Designing a minibinder for an ACB domain-containing protein from lamiids

Target sequence: MGLKEKFEEHHLKDKLLPGTIDHKDMLILYGLYKQAKIGNVNTDPSTFSNGIDIAMWDAWKAVEGKPTDEAMTEYIAKVKALVHETSTSSLTICHCCSIC

Starting binder: GLPPLSEEEKREIRRIMRGYLEEIAEEIRRKLRRKGLSEEEIERRIREYREFFEEAVERLLEKGLLRRSNMKKIATEYYFRAFMLVVDQ

Predicted starting complex, target first:
Amino acid sequence: MGLKEKFEEHHLKDKLLPGTIDHKDMLILYGLYKQAKIGNVNTDPSTFSNGIDIAMWDAWKAVEGKPTDEAMTEYIAKVKALVHETSTSSLTICHCCSIC
Amino acid sequence: GLPPLSEEEKREIRRIMRGYLEEIAEEIRRKLRRKGLSEEEIERRIREYREFFEEAVERLLEKGLLRRSNMKKIATEYYFRAFMLVVDQ
């Protein structure tokens, strides 16, 4: 199975990602996804007024210049790590040690 | 950890999450209109996102991962997902 096919399989679906993901990790995934799908950031954020939209642009900008294959590989690795982390955390959490 | 949610608590959480879903849907519409999509295509994508969001709410309730204390955080997470699933296809 080729890299692009593996990347598409790891697209954000409930089956592959845990039910909740920290916003920092979501932004990392978003940036890698945009770099892999579009390439370098190509929009001007100066007119954005929504803080979430600014954060998403910043995440994409942070990976500017990363080759497409590298962005796909890192995206896949991040998804796998998040899936593993959530499975391990579910097994080891005895209390409410959540971010909230 | 936490005690199971009552059916009344689940109903209230569903109601609040639907409110967030409608806010997200309006943002998706604005962004898709700016990209030049037809109203028919926009509503098709919104319908798919609603199904995804509602199914996620039920699954998270079942797993005890969605509670009153984290509704806004989870809605924000699903706003990020809307971009990858619906807007930035």
């Amino acid at each position: 199975m080729g890299l692009k096919e593996k990347f598409e399989e790891h697209h954000l679906k409930d089956k592959l990602l845990p039910g909740t993901i920290d916003h920092k990790d979501m932004l990392i995934l978003y940036g890698l996804y945009k770099q892999a799908k579009i390439g370098n950031v190509n929009t001007d954020p100066s007119t954005f007024s929504n803080g979430i939209d600014i954060a998403m642009w910043d995440a994409w900008k942070a990976v500017e210049g990363k080759p497409t294959d590298e962005a796909m590989t890192e995206y896949i690795a991040k998804v796998k790590a998040l899936v593993h982390e959530t499975s391990t955390s579910s097994l080891t959490i005895c209390h409410c040690c959540s971010i909230c | 950890g936490l005690p199971p949610l009552s059916e009344e608590e689940k109903r209230e959480i569903r109601r609040i999450m639907r409110g967030y879903l409608e806010e997200i849907a309006e943002e998706i519409r604005r962004k898709l209109r700016r990209k030049g999509l037809s109203e028919e295509e926009i509503e098709r994508r919104i319908r798919e996102y609603r199904e995804f969001f509602e199914e996620a709410v039920e699954r998270l309730l079942e797993k005890g991962l969605l509670r009153r204390s984290n509704m806004k955080k989870i809605a924000t997470e699903y706003y990020f997902r809307a971009f990858m699933l619906v807007v930035d296809q």

Every structure and every effect on binding described here is a computer prediction, not a measurement.

1. What do Y79F and L85M do in the binder's third helix? The variant scores below the starting design, with no reliable pose. Originally, Y79 rests against the target's I52 and hydrogen-bonds to its D53, while L85 touches the target's H11. Phenylalanine lacks the hydroxyl for that bond, a plausible cost, though L85M may also contribute.

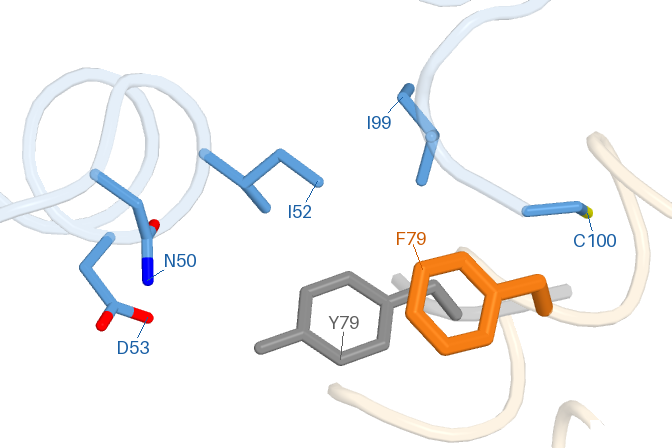
Y79F near target residues N50, I52 and D53, with the old side chain gray, the new one orange and the target's residues blue. Dashes in these pictures mark polar contacts in a single prediction; a bond that most other predictions lack is treated as absent in the text.

2. How do L85K and D88A fare, near the binder's C-terminus? The result is expected to be a much weaker binder than the start, and its placement is uncertain. Alanine cannot keep D88's salt bridge to the target's K34 or hydrogen bond to its Y30. Lysine, meanwhile, puts a charge where leucine met the target's H11. Either could hurt.

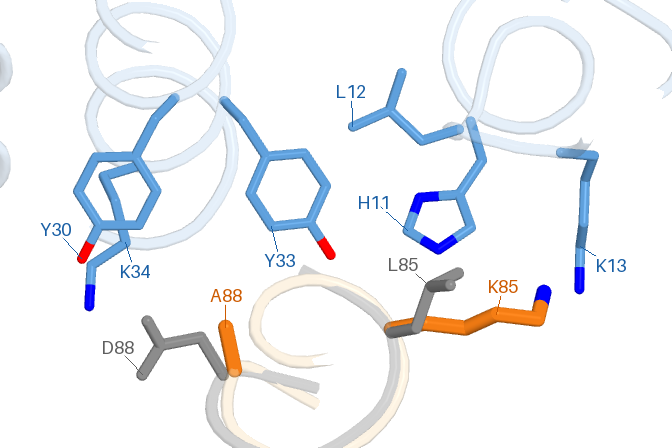
L85K and D88A, laid onto the earlier pose, near target residues H11, Y30 and K34.

3. What about S69W in a loop, with T76Y and M84F in helix 3? This design scores below the start. Beforehand, S69 has no lasting contact, T76 meets the target's H23, and M84 lies against its L12, Y30 and Y33. Three bulkier side chains might crowd the fit, but no dependable pose emerges to show it.

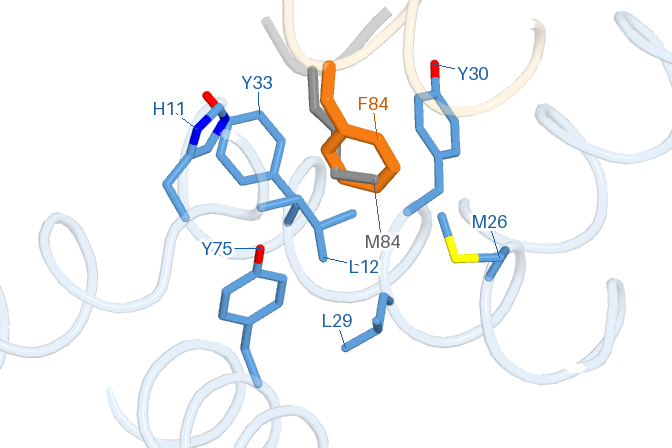
M84F among target residues H11, L12, Y30 and Y33.

4. What happens with F52R in helix 2, plus E77S and Y79W in helix 3? A weaker binder is expected, again without a settled pose. Serine is probably too short to copy E77, which lies along the target's T20, I21 and M26 and bonds to the I21 backbone. Tryptophan removes Y79's hydroxyl, and arginine replaces a ring touching the target's D14. Their effects cannot be separated.

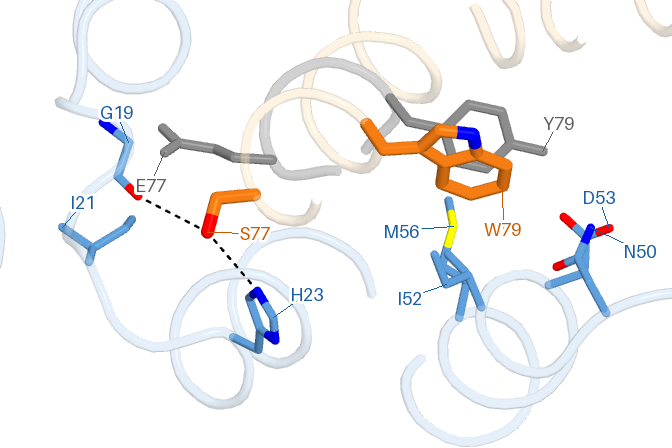
E77S and Y79W near target residues I21, I52 and D53.

5. How does helix 3 take I74V, T76I and M84F? The trio scores above the start and becomes the current lead. I76 keeps the target's H23 and also reaches its I52, a natural partner for a hydrophobic side chain. F84 trades the target's L12 for H11, M26, L29 and Y75, retaining Y30 and Y33. V74 only grazes the target's T20, and L85 loosens from H11. Broader packing may explain the gain, although M84F also features in trial 3, so its companions matter.

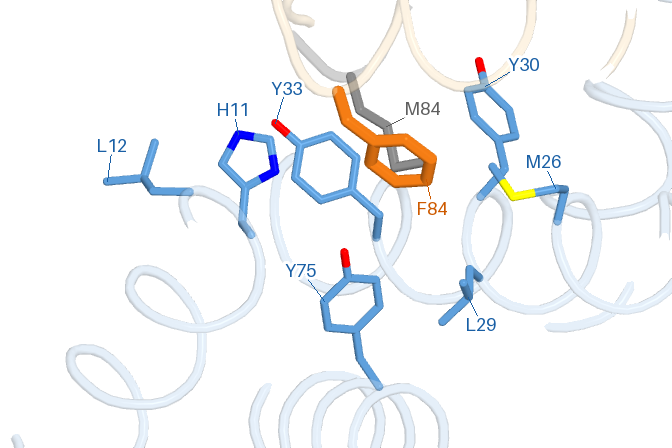
M84F with target residues H11, M26, L29, Y30, Y33 and Y75.

6. What if E77H and F83H add two histidines to helix 3? This is expected to be a stronger binder, and both mutations carry into the new lead. H77 gives up glutamate's backbone hydrogen bond and sits against the target's G19 and M26. H83 meets the target's Y30 and M56, as phenylalanine did. Elsewhere, Y79 gains the target's M56 and L60 leaves its G19. These contacts offer no clear explanation.

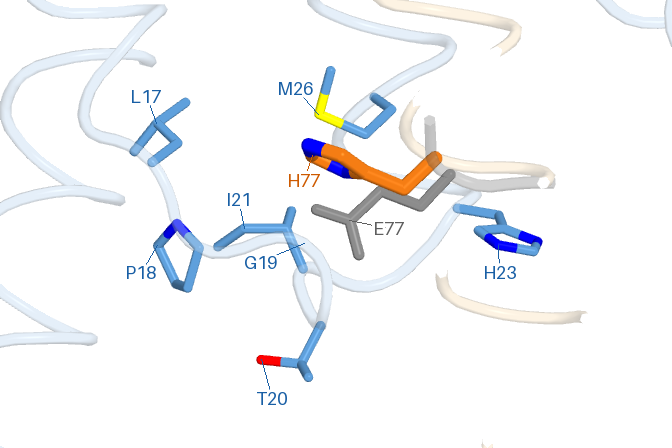
E77H beside target residues G19, T20, I21 and M26.

7. What comes of R59Y in helix 2 and L85F in helix 3? The pair scores far below the current lead. Neither residue at 59 holds a steady contact in this setting. F85 presses on the target's H11 and K15, where leucine only brushed H11. The added contact leaves the drop unexplained.

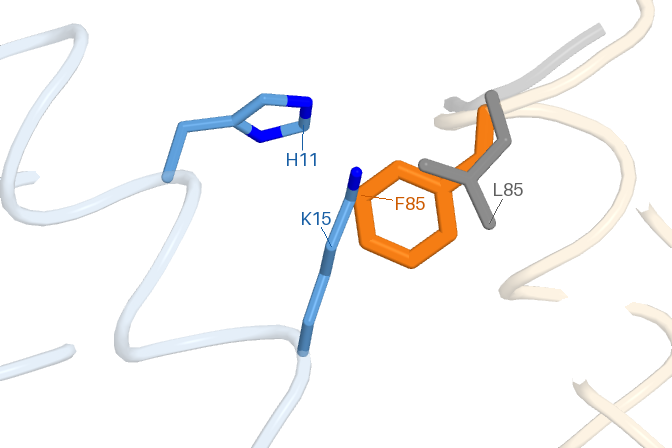
L85F next to target residues H11 and K15.

8. How about K31Q in helix 1, with K73E and L85Y in helix 3? The variant is expected to be a far weaker binder. Y85 touches the target's H11 and K15 and hydrogen-bonds to its D14 and K15 backbone, while E73 keeps lysine's contacts with the target's H23. Neutral Q31, however, loses the salt bridge to the target's D53. That loss may matter, as may a ring at 85, which trial 7 shares.

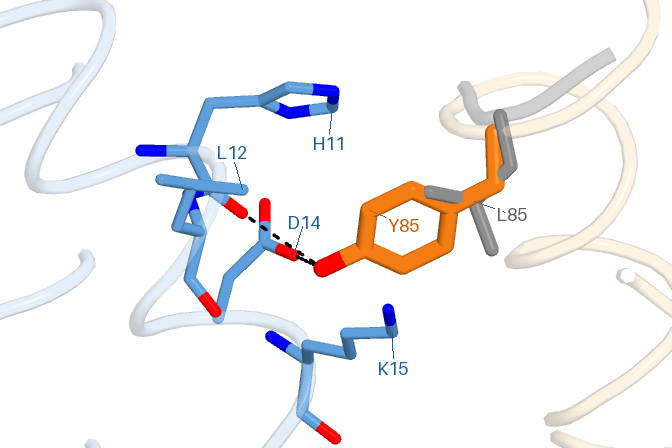
L85Y with target residues H11, D14 and K15.

9. Where does L2P, near the N-terminus, take the design alongside H77E and H83Q? It scores below the current lead. Position 2 stays clear of the target, and Q83 keeps the target's Y30 and M56. E77 recovers its original contacts, including the bond to the target's I21 backbone, while Y79 loses M56. Together with trial 6, this suggests that at least one histidine is useful, without saying which.

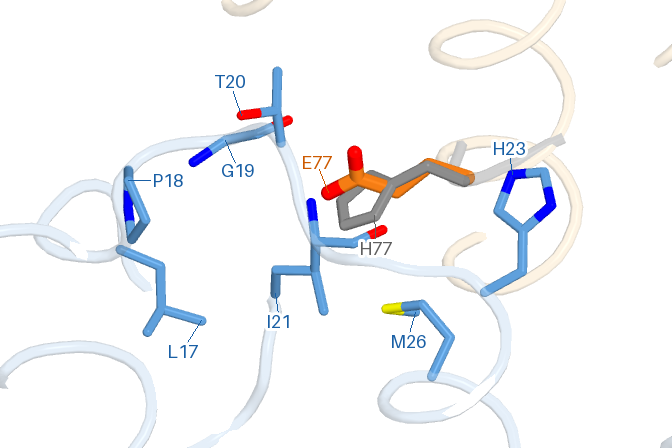
H77E beside target residues T20, I21 and M26.

10. What follows from L60Y in helix 2 and Y79L in helix 3? A much weaker binder is expected. Y60 shifts from the target's P18 to G19, bonding to its backbone. Y79 had hydrogen-bonded to the target's N50 and D53 and leaned on I52 and M56, but leucine keeps only I52. F84 also loses the target's L29. As in trials 1 and 4, tyrosine's combination of ring and hydroxyl seems hard to replace, though it never changes alone.

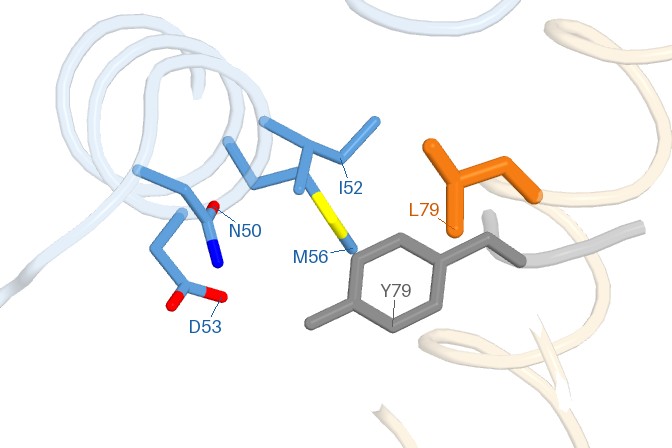
Y79L near target residues N50, I52, D53 and M56.

11. What do V74A, I76R and Y78K do in helix 3? They score far below the current lead and yield no trustworthy pose. In the lead, I76 lies against the target's H23 and I52, Y78 covers its G19, and V74 skims G19 and T20. Shrinking valine and adding two positive charges could disrupt this largely nonpolar packing.

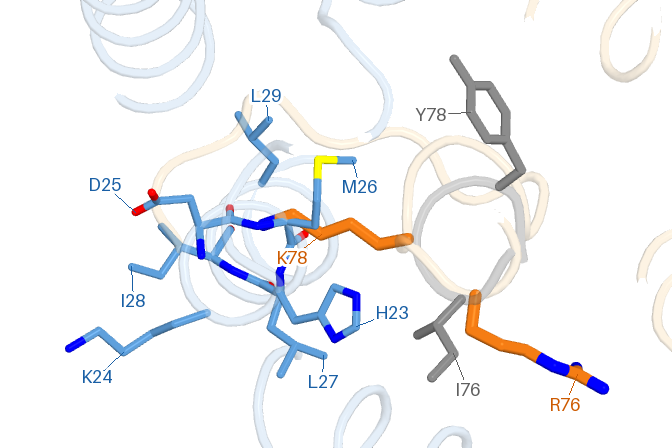
I76R and Y78K, laid onto the earlier pose, with target residues H23 through L29.

12. How do H77F and F84L play out in the same helix? The design is expected to be a weaker binder. F77 adds the target's L17 and P18 to G19 and M26, while L84 keeps the target's Y30 and Y33 but loses H11 and L29. Histidine's polar ring may suit the loop's exposed backbone better, or leucine may fit poorly at 84.

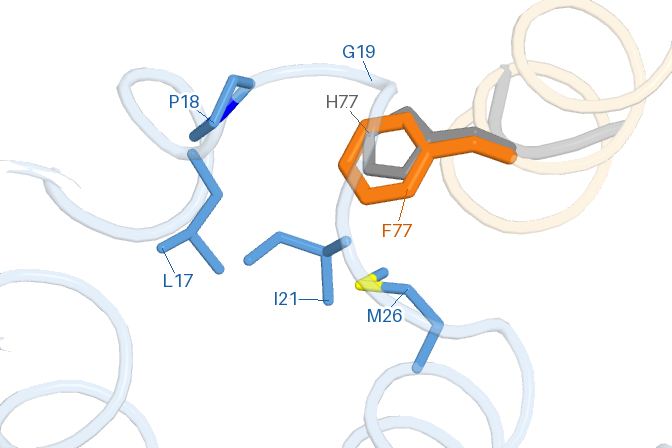
H77F with target residues L17, P18, G19 and M26.

13. What if I76T and F84M restore two starting residues? The variant scores about level with the current lead, which stays. T76 touches the target's H23 and I52 just as isoleucine did. M84 drops the target's H11 and L29, keeps Y30 and Y33, and gains a backbone hydrogen bond with Y33. Phenylalanine's wider reach appears dispensable here.

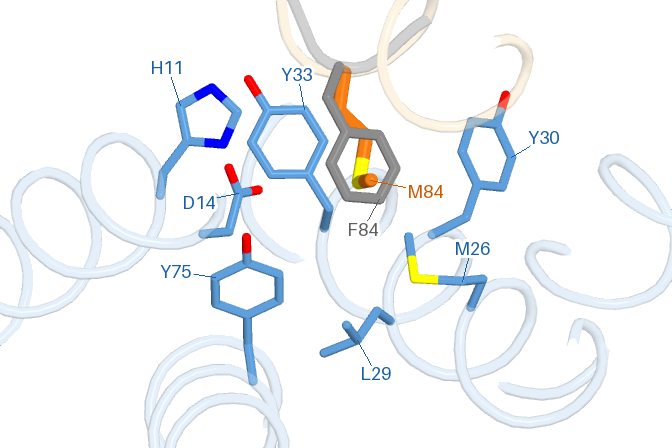
F84M among target residues H11, L29, Y30 and Y33.

14. And F80M with F84M, a turn apart in helix 3? This is expected to be a much stronger binder, and it takes over as the lead. M80 touches the same target residues as F80: H23, M26, L27, I52 and M56. M84 lies on the target's Y30 and Y33. Y78 gains a hydrogen bond to the target's G19 backbone, and H83 leaves Y30. Flexible methionine at 80 may let the helix seat better. Trial 13 points that way, but F80M is never tested alone.

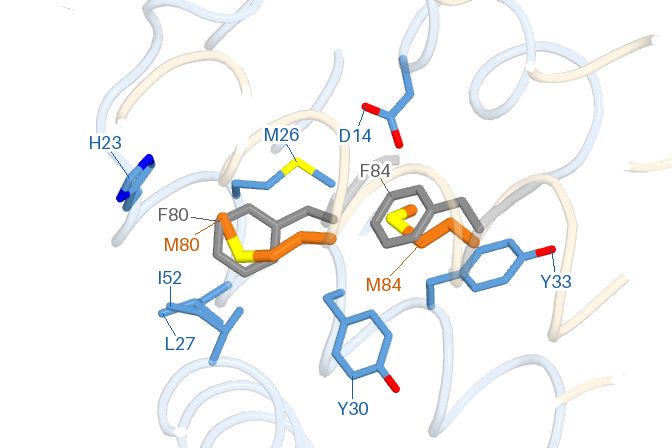
F80M and F84M with target residues H23, M26, L27, Y30, Y33 and I52.

15. What is the effect of F52Q in helix 2, N70Y in a loop and K73R in helix 3? The combination scores far below the current lead. Q52 still meets the target's K15, Y70 settles onto its T20, and R73 adds bonds to the T20 and I21 backbone. Yet Y78 loses its bond to the target's G19, and L85 loses K15. The new contacts may come at the expense of the existing fit.

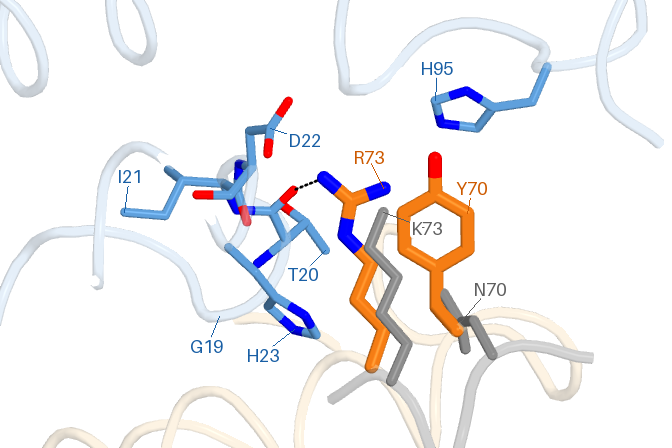
K73R and N70Y near target residues T20, I21 and H23.

16. What do L60I in helix 2 and D88E near the C-terminus change? Predicted binding is about the same, so neither is kept. I60 still touches the target's P18, and E88 preserves the salt bridge to its K34. Both mutations conserve the side chain's chemistry, which probably explains the tolerance.

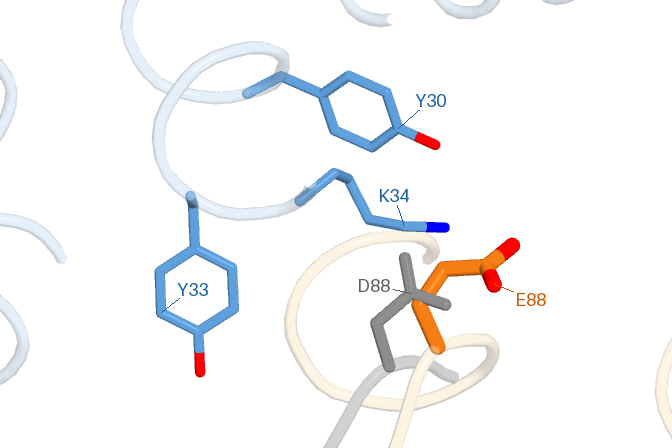
D88E beside target residues Y30, Y33 and K34.

The best design comes from trial 14. It carries I74V, T76I, E77H, F80M and F83H, with position 84 back at methionine. It scores far above the start, and its interface is predicted with confidence.

Final binder: GLPPLSEEEKREIRRIMRGYLEEIAEEIRRKLRRKGLSEEEIERRIREYREFFEEAVERLLEKGLLRRSNMKKVAIHYYMRAHMLVVDQ

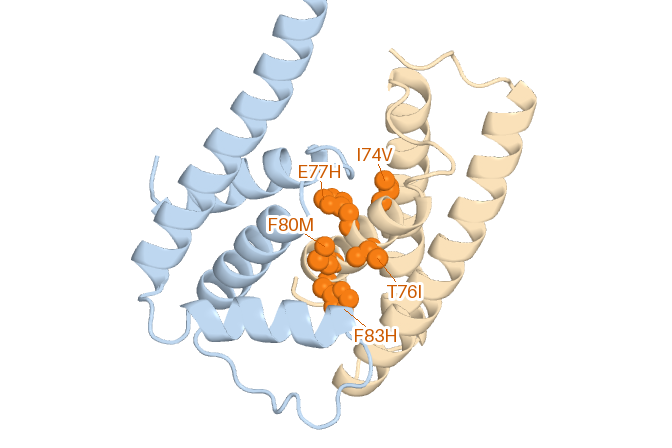
The final complex, with the target pale blue, the binder pale orange and side chains that differ from the start as orange spheres.

The predictions favor an interface carried by the binder's third helix. Flexible, hydrophobic M80 fills the patch around the target's M26, L27, I52 and M56, and M84 lies against its Y30 and Y33. Position 76 accepts isoleucine or threonine. Y79 supplies a ring for packing and a hydroxyl for the target's N50 and D53. H77 and Y78 meet the target's loop at G19, and H83 touches its M56.

Around this core, the predictions favor complementary charges: binder K31 facing the target's D53, R81 facing its D14, and an acidic residue at 88 facing its K34. They disfavor designs that replace Y79 or L85, remove the charge at 31 or 88, or put positive charges at 76 and 78. Each warning comes from mutations made in combination, and extra contacts alone are an unreliable guide to predicted binding.